# Mutating an antibody Fv against an SCP2 sterol-binding domain protein

The target was the SCP2 sterol-binding domain-containing protein from a Deltaproteobacteria bacterium.

Target sequence: MVTTFQPTTASAAVEGLPQVFDPAAAAGVEAVILFDLSGREPGQWTVVLHDGTCRVMHGRTMEPTVTLVMDSDVWLAIARGEKSGRDAFMNGEYQVNGDLMFMMRFGKIFPVS

Starting Fv, numbered sequentially along each chain: VH: QVQLQESGAEVMKPGASVKISCKATGYTSRIESIEWMKQRPGGGLEYIGEIILNYDVTYYNEKFKGKATFTADTSSNTAYMQLSSLTSEDSAVYYCARSHKGQQYWGQGTTLTVSS VL: DIELTQSPATLSVTPGDSVSLSCRASQSVNKKLHWYQQKSHEPPRLLIKYASTLLSGIPSRFSGSGSGTDFTLSINSVETEDFGMYFCGQVFGNTRTFGGGTKLEIK

Predicted structure:
């Protein structure tokens, strides 16, 4: 309980999502999340939520149910708790394509900070 | 209702390859994942990796990269694991497993014996 | 690599005894630890997920506790059907590792 999730890179922030994943908050959720990052750390990651599990893979490996398009620095700030993901979305700092209703649950499924 | 049926026991010579099957019945979903485990004599379990059948997407434990190769036949809902360049260290029982609605189901195990 | 160390390696008990099995992780896995039972000539069976959640169909005499690095599986009043091997396994992050197991045997 002494170790907190404080990634120092945008890639580590995506790859660490299984560590902060809350399986109770994800009950009944089936999702494929594509992270499409630009800026300092460009790249794609696929995050699969299935039956209370969370897996992260490099690249676009599956047809996503939701795609997050954002600058890697914005993502890192959200992952570190330095920026509210909801506020960043409402301010147009990143784009969500696909299942917007799922994204309203994202913060509970991945409670960072 | 959910069942995993693995292929039968194998006796192989060093250097050969073997292919173990795992047929899943009783459930279909958009995402269907089969995990593979190795259990050597003495009881220790090792995770080999997984395949997501519908997408033919694989994930390997780094220790088994180059040793294990996963494939799938989605029409028969069957996962396959090929083990290459067999050595005595590959002698083990190999299990497949899947999760469904909060439960976990395991195949009966495939015993592999590699002997010279 | 997250290593899981189980102790003791063997636990010899009489039916009716209550026991605790230990699993220690080399780094915190939060509550992302599962417990498995394996009887002779059978596949492993998941008993407890996420440290403390009993799977449906598992007798209530089984319970799990712990978080971070130290985890315990408890069996209240061991029954003859409970003898066998017990493994812990971690599901923290993308990795999966298992402990070496504890053999629960009749005294």

All structures and mutational effects described here came from comparing computed predictions, not from measurements.

## VH G102A

In CDR-H3, VH G102 made a backbone hydrogen bond to target D51. Alanine was predicted to leave the stability of the complex about the same, so the starting Fv remained the template, the design on which each mutant was built. The bond persisted, as expected of a contact that needs no side chain.

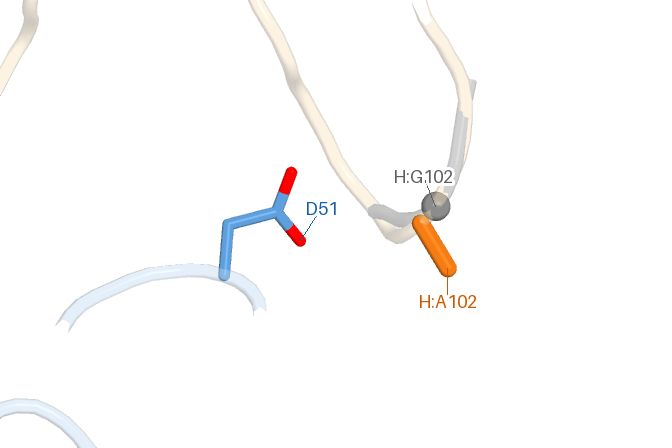
VH G102A beside target D51, with the old side chain in gray, the new one in orange and the target in blue. Dashes in these pictures mark polar contacts in a single prediction; the text counts only contacts that most of the models share.

## VL R96F

VL R96, in CDR-L3, held its positive charge close to that of target R55. The calculation disfavored phenylalanine, and the template was kept. The mutant could not be placed reliably on the target, leaving it unclear why removing an apparent repulsion hurt.

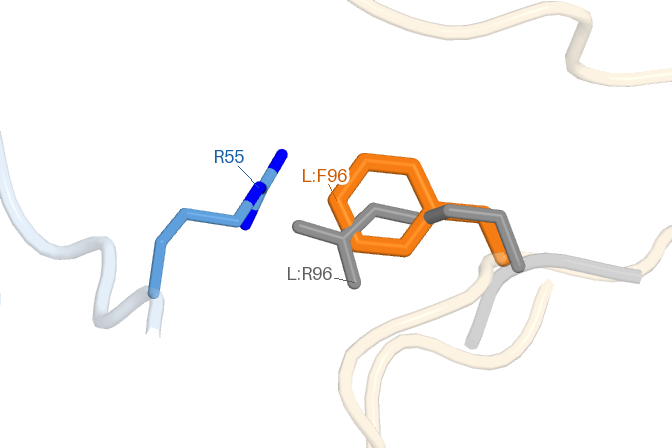
VL R96F shown with target R55.

## VH S99N

VH S99 of CDR-H3 only grazed target H50 and D51. Asparagine was neither favored nor disfavored, and was not retained. It brushed D51, apparently adding little, while VH G102 lost its backbone hydrogen bond to that residue.

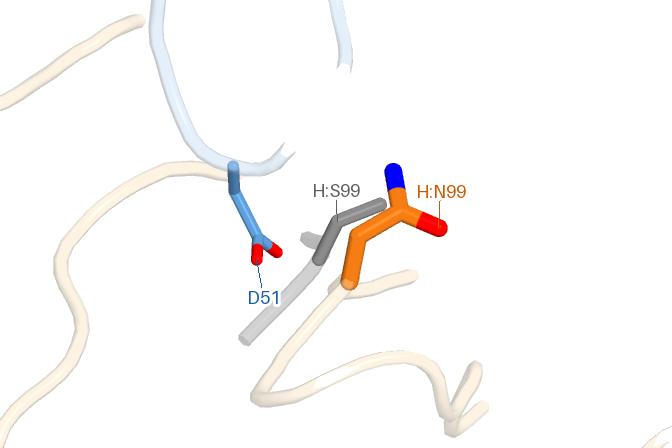
VH S99N shown with target D51.

## VH R30N

In CDR-H1, VH R30 had marginal contact with target T65. Changing it to asparagine made little difference to predicted stability, and the template stood. The new residue found no lasting partner, suggesting that the original contact mattered little.

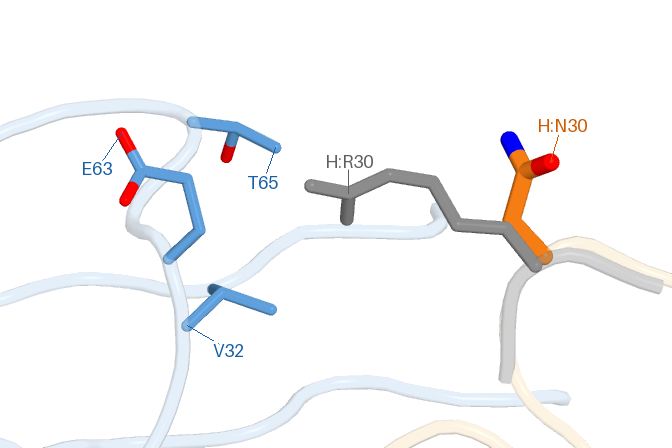
VH R30N with target V32, E63 and T65.

## VH I52L, VL Y50L and VL G93Y

VH I52 in CDR-H2 rested against target M62. VL Y50 in CDR-L2 lay on target P23 and hydrogen-bonded to the backbone of target G52, while VL G93 in CDR-L3 skimmed target P18 and Q19.

Together, these mutations were predicted to destabilize the complex greatly and were discarded. No dependable binding mode emerged. Leucine lacks tyrosine's hydrogen-bonding hydroxyl, and a ring in place of glycine may crowd a loop, but no single mutation could be blamed.

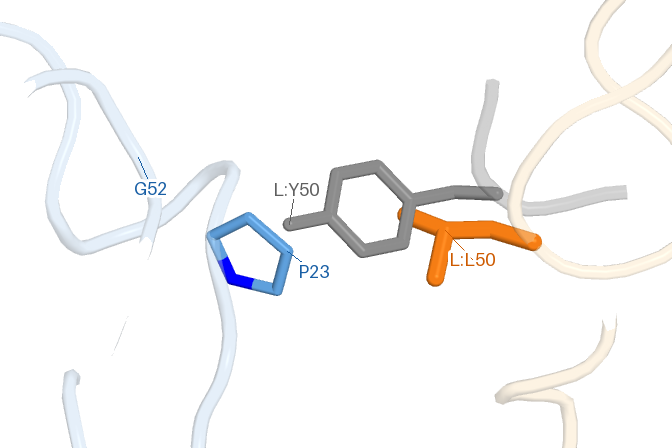
VL Y50L with target P23 and G52.

## VL F92L, G93N and R96I

Within CDR-L3, VL F92 leaned on target Q19, VL G93 lightly touched target P18 and Q19, and VL R96 sat near target R55. The calculation strongly disfavored this mutant, so the template was unchanged. Its position on the target was too uncertain to reveal which mutation did the damage.

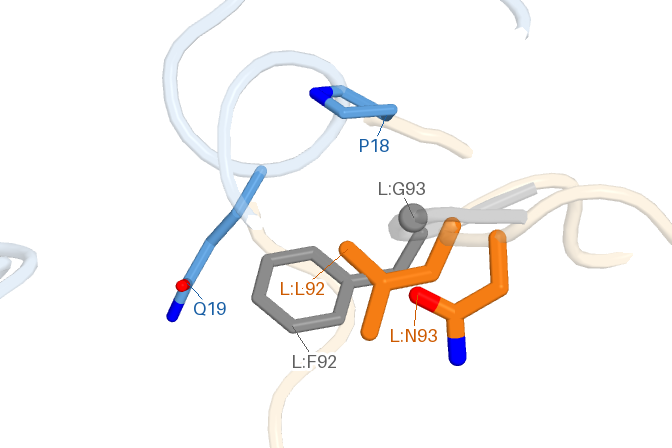
VL F92L and G93N with target P18 and Q19.

## VL K32E

VL K32 in CDR-L1 hydrogen-bonded to the backbone of target P18, Q19 and F21. Reversing its charge was about neutral in the calculation, and lysine stayed.

Glutamate gave up those bonds and settled against target F21. New packing elsewhere may have compensated: VH V57 met target M62, VH Y59 met target M57, and VH S99 met target D51.

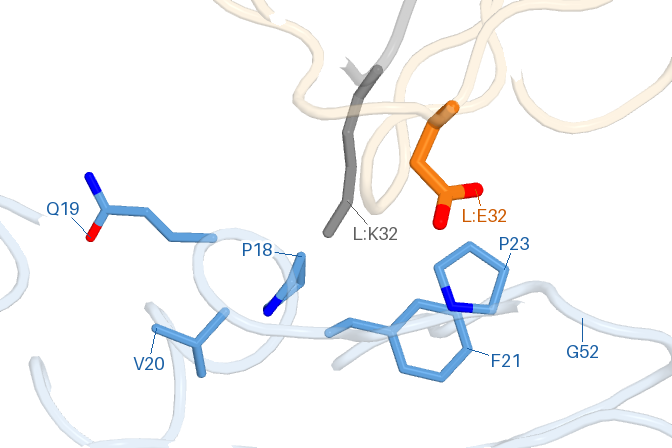
VL K32E with target residues including P18, Q19 and F21.

## VH K101R

VH K101 in CDR-H3 formed a backbone hydrogen bond to target D51. Predicted stability hardly moved with arginine, which was not carried forward. Both the bond and the positive charge were preserved, probably making the residues interchangeable here.

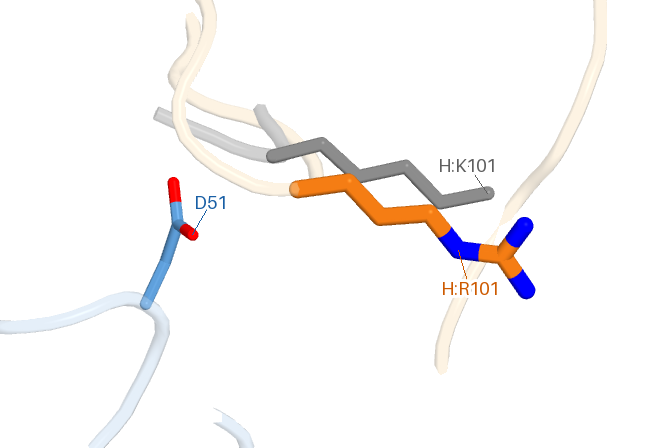
VH K101R shown with target D51.

## VH T58A

VH T58, in CDR-H2, had no consistent contact with the target. Alanine was predicted to stabilize the complex greatly, and this mutant became the template.

VH A58 made no consistent contact either. Elsewhere, however, VH S29 gained a hydrogen bond to target E30, VH I31 packed against that same glutamate, and VL N94 reached target V56. The effect was presumably indirect, perhaps a change in how the loops sat on the target.

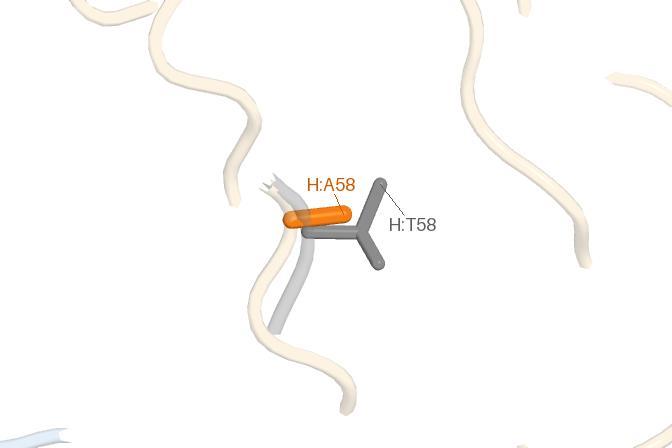
VH T58A, with no target residue near enough to be drawn.

## VH R30K

In the new template, VH R30 grazed target E30 and T65. The calculation had no real preference between lysine and arginine, so arginine remained. Lysine held no steady contact, and target E30 lost its contacts with VH S29 and I31, which suggested that these were not the main source of the gain from VH T58A.

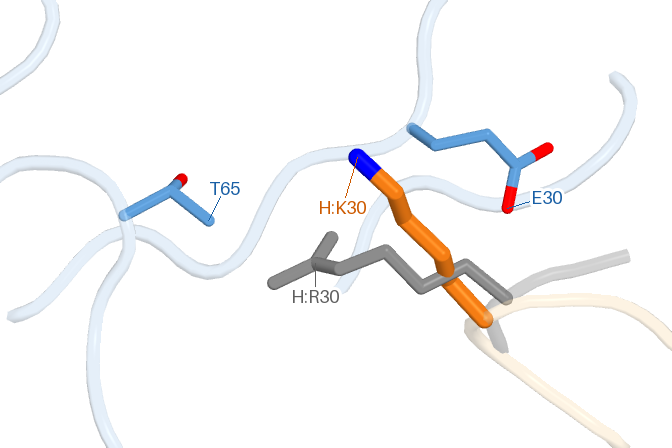
VH R30K with target E30 and T65.

## VH S29K, Y55K and G102N

VH S29 in CDR-H1 hydrogen-bonded to target E30, VH Y55 in CDR-H2 lay against target M62, and VH G102 made its backbone bond to target D51. A large destabilization was predicted for the combination, and it was dropped.

VH K55 still touched target M62, but VH K29 and N102 had no stable partners. VH I31 lost its packing against target E30, V48 and H50, while VH E32 came near the like-charged target E30. Disruption of CDR-H1 probably contributed, although the responsible mutation was not isolated.

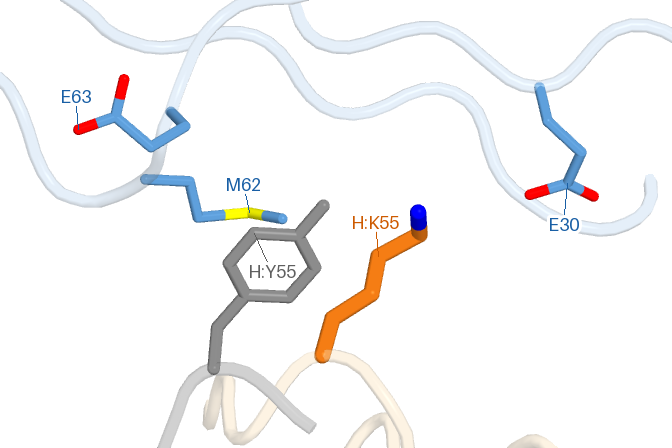
VH Y55K with target E30, M62 and E63.

## VH S33K

VH S33 in CDR-H1 scarcely reached target H50. Lysine was favored by the calculation and joined VH T58A in the template.

The longer side chain packed against target H50 and hydrogen-bonded to target T53, plausibly bridging a gap that serine could not. VL N94 also gained a hydrogen bond to target R55, whereas VH S29 and I31 let go of target E30.

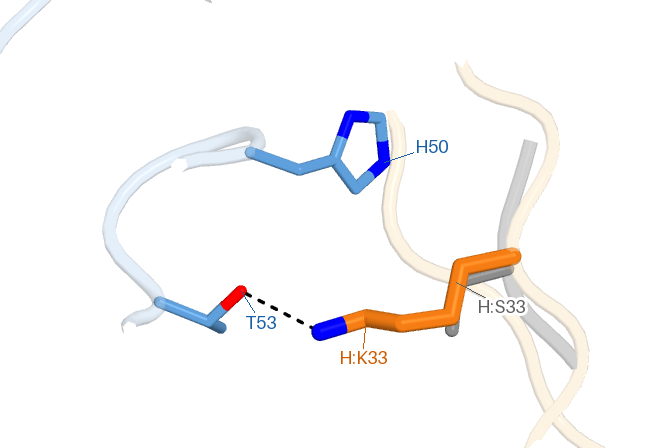
VH S33K with target H50 and T53.

## VL R96F on the updated template

VL R96 still lay close to the like charge of target R55. Phenylalanine was again predicted to destabilize the complex and was set aside. This time the ring could be placed, and it made only glancing contact with target R55. Arginine may have helped to support the surrounding loops, but the contacts did not explain its advantage.

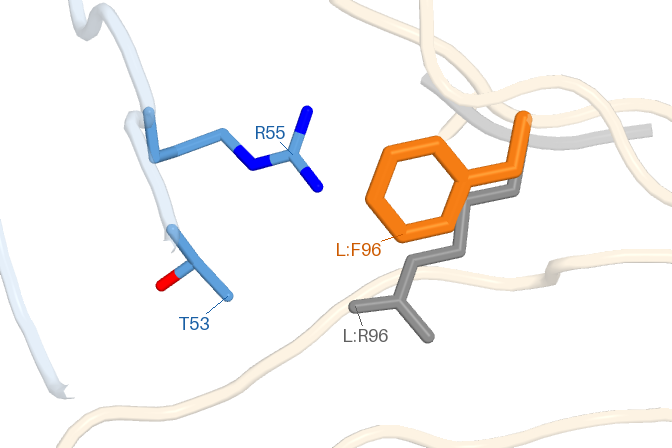
VL R96F with target T53 and R55.

## VH G102L, VL G93I and VL T95P

VH G102 made a backbone hydrogen bond to target D51. In CDR-L3, VL G93 brushed target P18 and Q19, and VL T95 brushed target R55. This mutant was heavily disfavored by the calculation, leaving the template as it was.

No reliable arrangement of the complex was found. Bulky replacements for glycine and a rigid proline could each distort a loop, but their effects could not be separated.

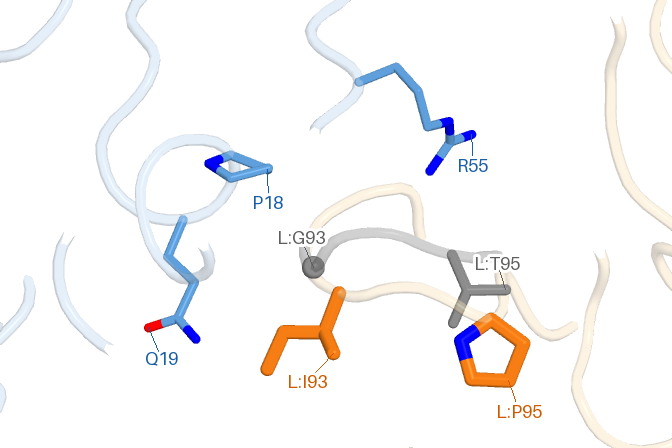
VL G93I and T95P, laid onto the template's pose, with target P18, Q19 and R55.

## VH R30K, V57A and S99R

VH R30 skimmed target T65, and VH V57 in CDR-H2 rested on target M57, T61 and M62. In this template, VH S99 packed against target D51 and hydrogen-bonded to it. The combination was predicted to stabilize the complex, and all three mutations were kept.

VH R99 formed a salt bridge with target D51, hydrogen-bonded to its backbone, and packed against both it and target T53. VH A57 kept valine's partners, while VH K30 had no steady contact. Elsewhere, VH Y55 reached target E63, and VH H100 lost its backbone bond to target D51. The new charge pair offered a plausible explanation, but VH S99R was never tested alone.

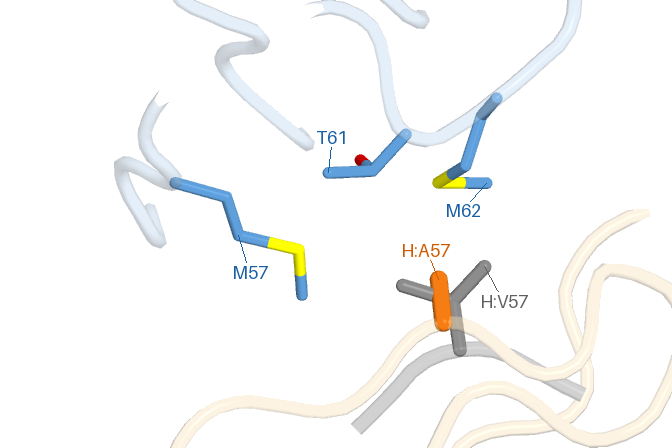
VH V57A with target M57, T61 and M62.

## VH R30K, S33K, V57A, T58A and S99R together

This last template was the best design overall, and the calculation strongly favored it over the starting Fv.

Final Fv: VH: QVQLQESGAEVMKPGASVKISCKATGYTSKIEKIEWMKQRPGGGLEYIGEIILNYDAAYYNEKFKGKATFTADTSSNTAYMQLSSLTSEDSAVYYCARRHKGQQYWGQGTTLTVSS VL: DIELTQSPATLSVTPGDSVSLSCRASQSVNKKLHWYQQKSHEPPRLLIKYASTLLSGIPSRFSGSGSGTDFTLSINSVETEDFGMYFCGQVFGNTRTFGGGTKLEIK

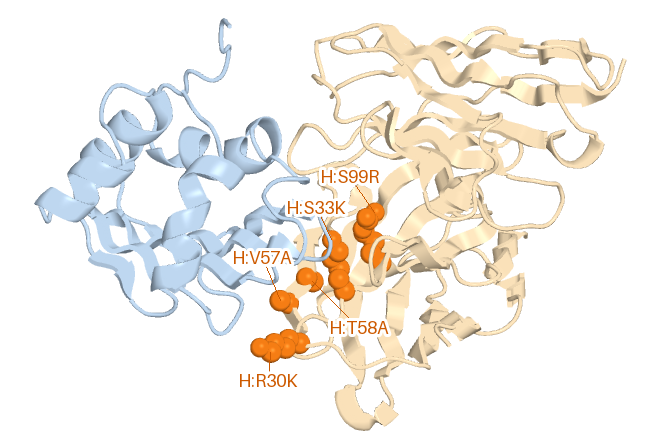
The final complex, with the target in pale blue, the Fv in pale orange and the mutated side chains as orange spheres.

## What the predictions favored against this target

The predictions favored long, positively charged side chains facing target H50, D51 and T53: lysine at VH 33 and, as part of a combined change, arginine at VH 99. They also strongly preferred alanine to threonine at VH 58, which made no steady contact itself.

In the confidently modelled final interface, target R55 was held by acidic VH E50, aromatic VH Y47 and Y59, and polar VL N94. Nonpolar or aromatic VH I52, Y55 and A57 covered target M62, and VH I31 covered target V48 and H50. VL K32, Y50 and F92 engaged the target stretch from P18 to P23. Most of these residues were never changed alone, so their roles rested on modelled contacts.

VH 30 tolerated substitution, VL 32 accepted glutamate, and VH 101 and 102 accepted conservative changes that preserved their backbone bonds. The predictions argued against phenylalanine at VL 96, despite the like charges it relieved. They also disfavored every combination that put a larger residue at VL G93 or VH G102, though other mutations in those sets may have been responsible.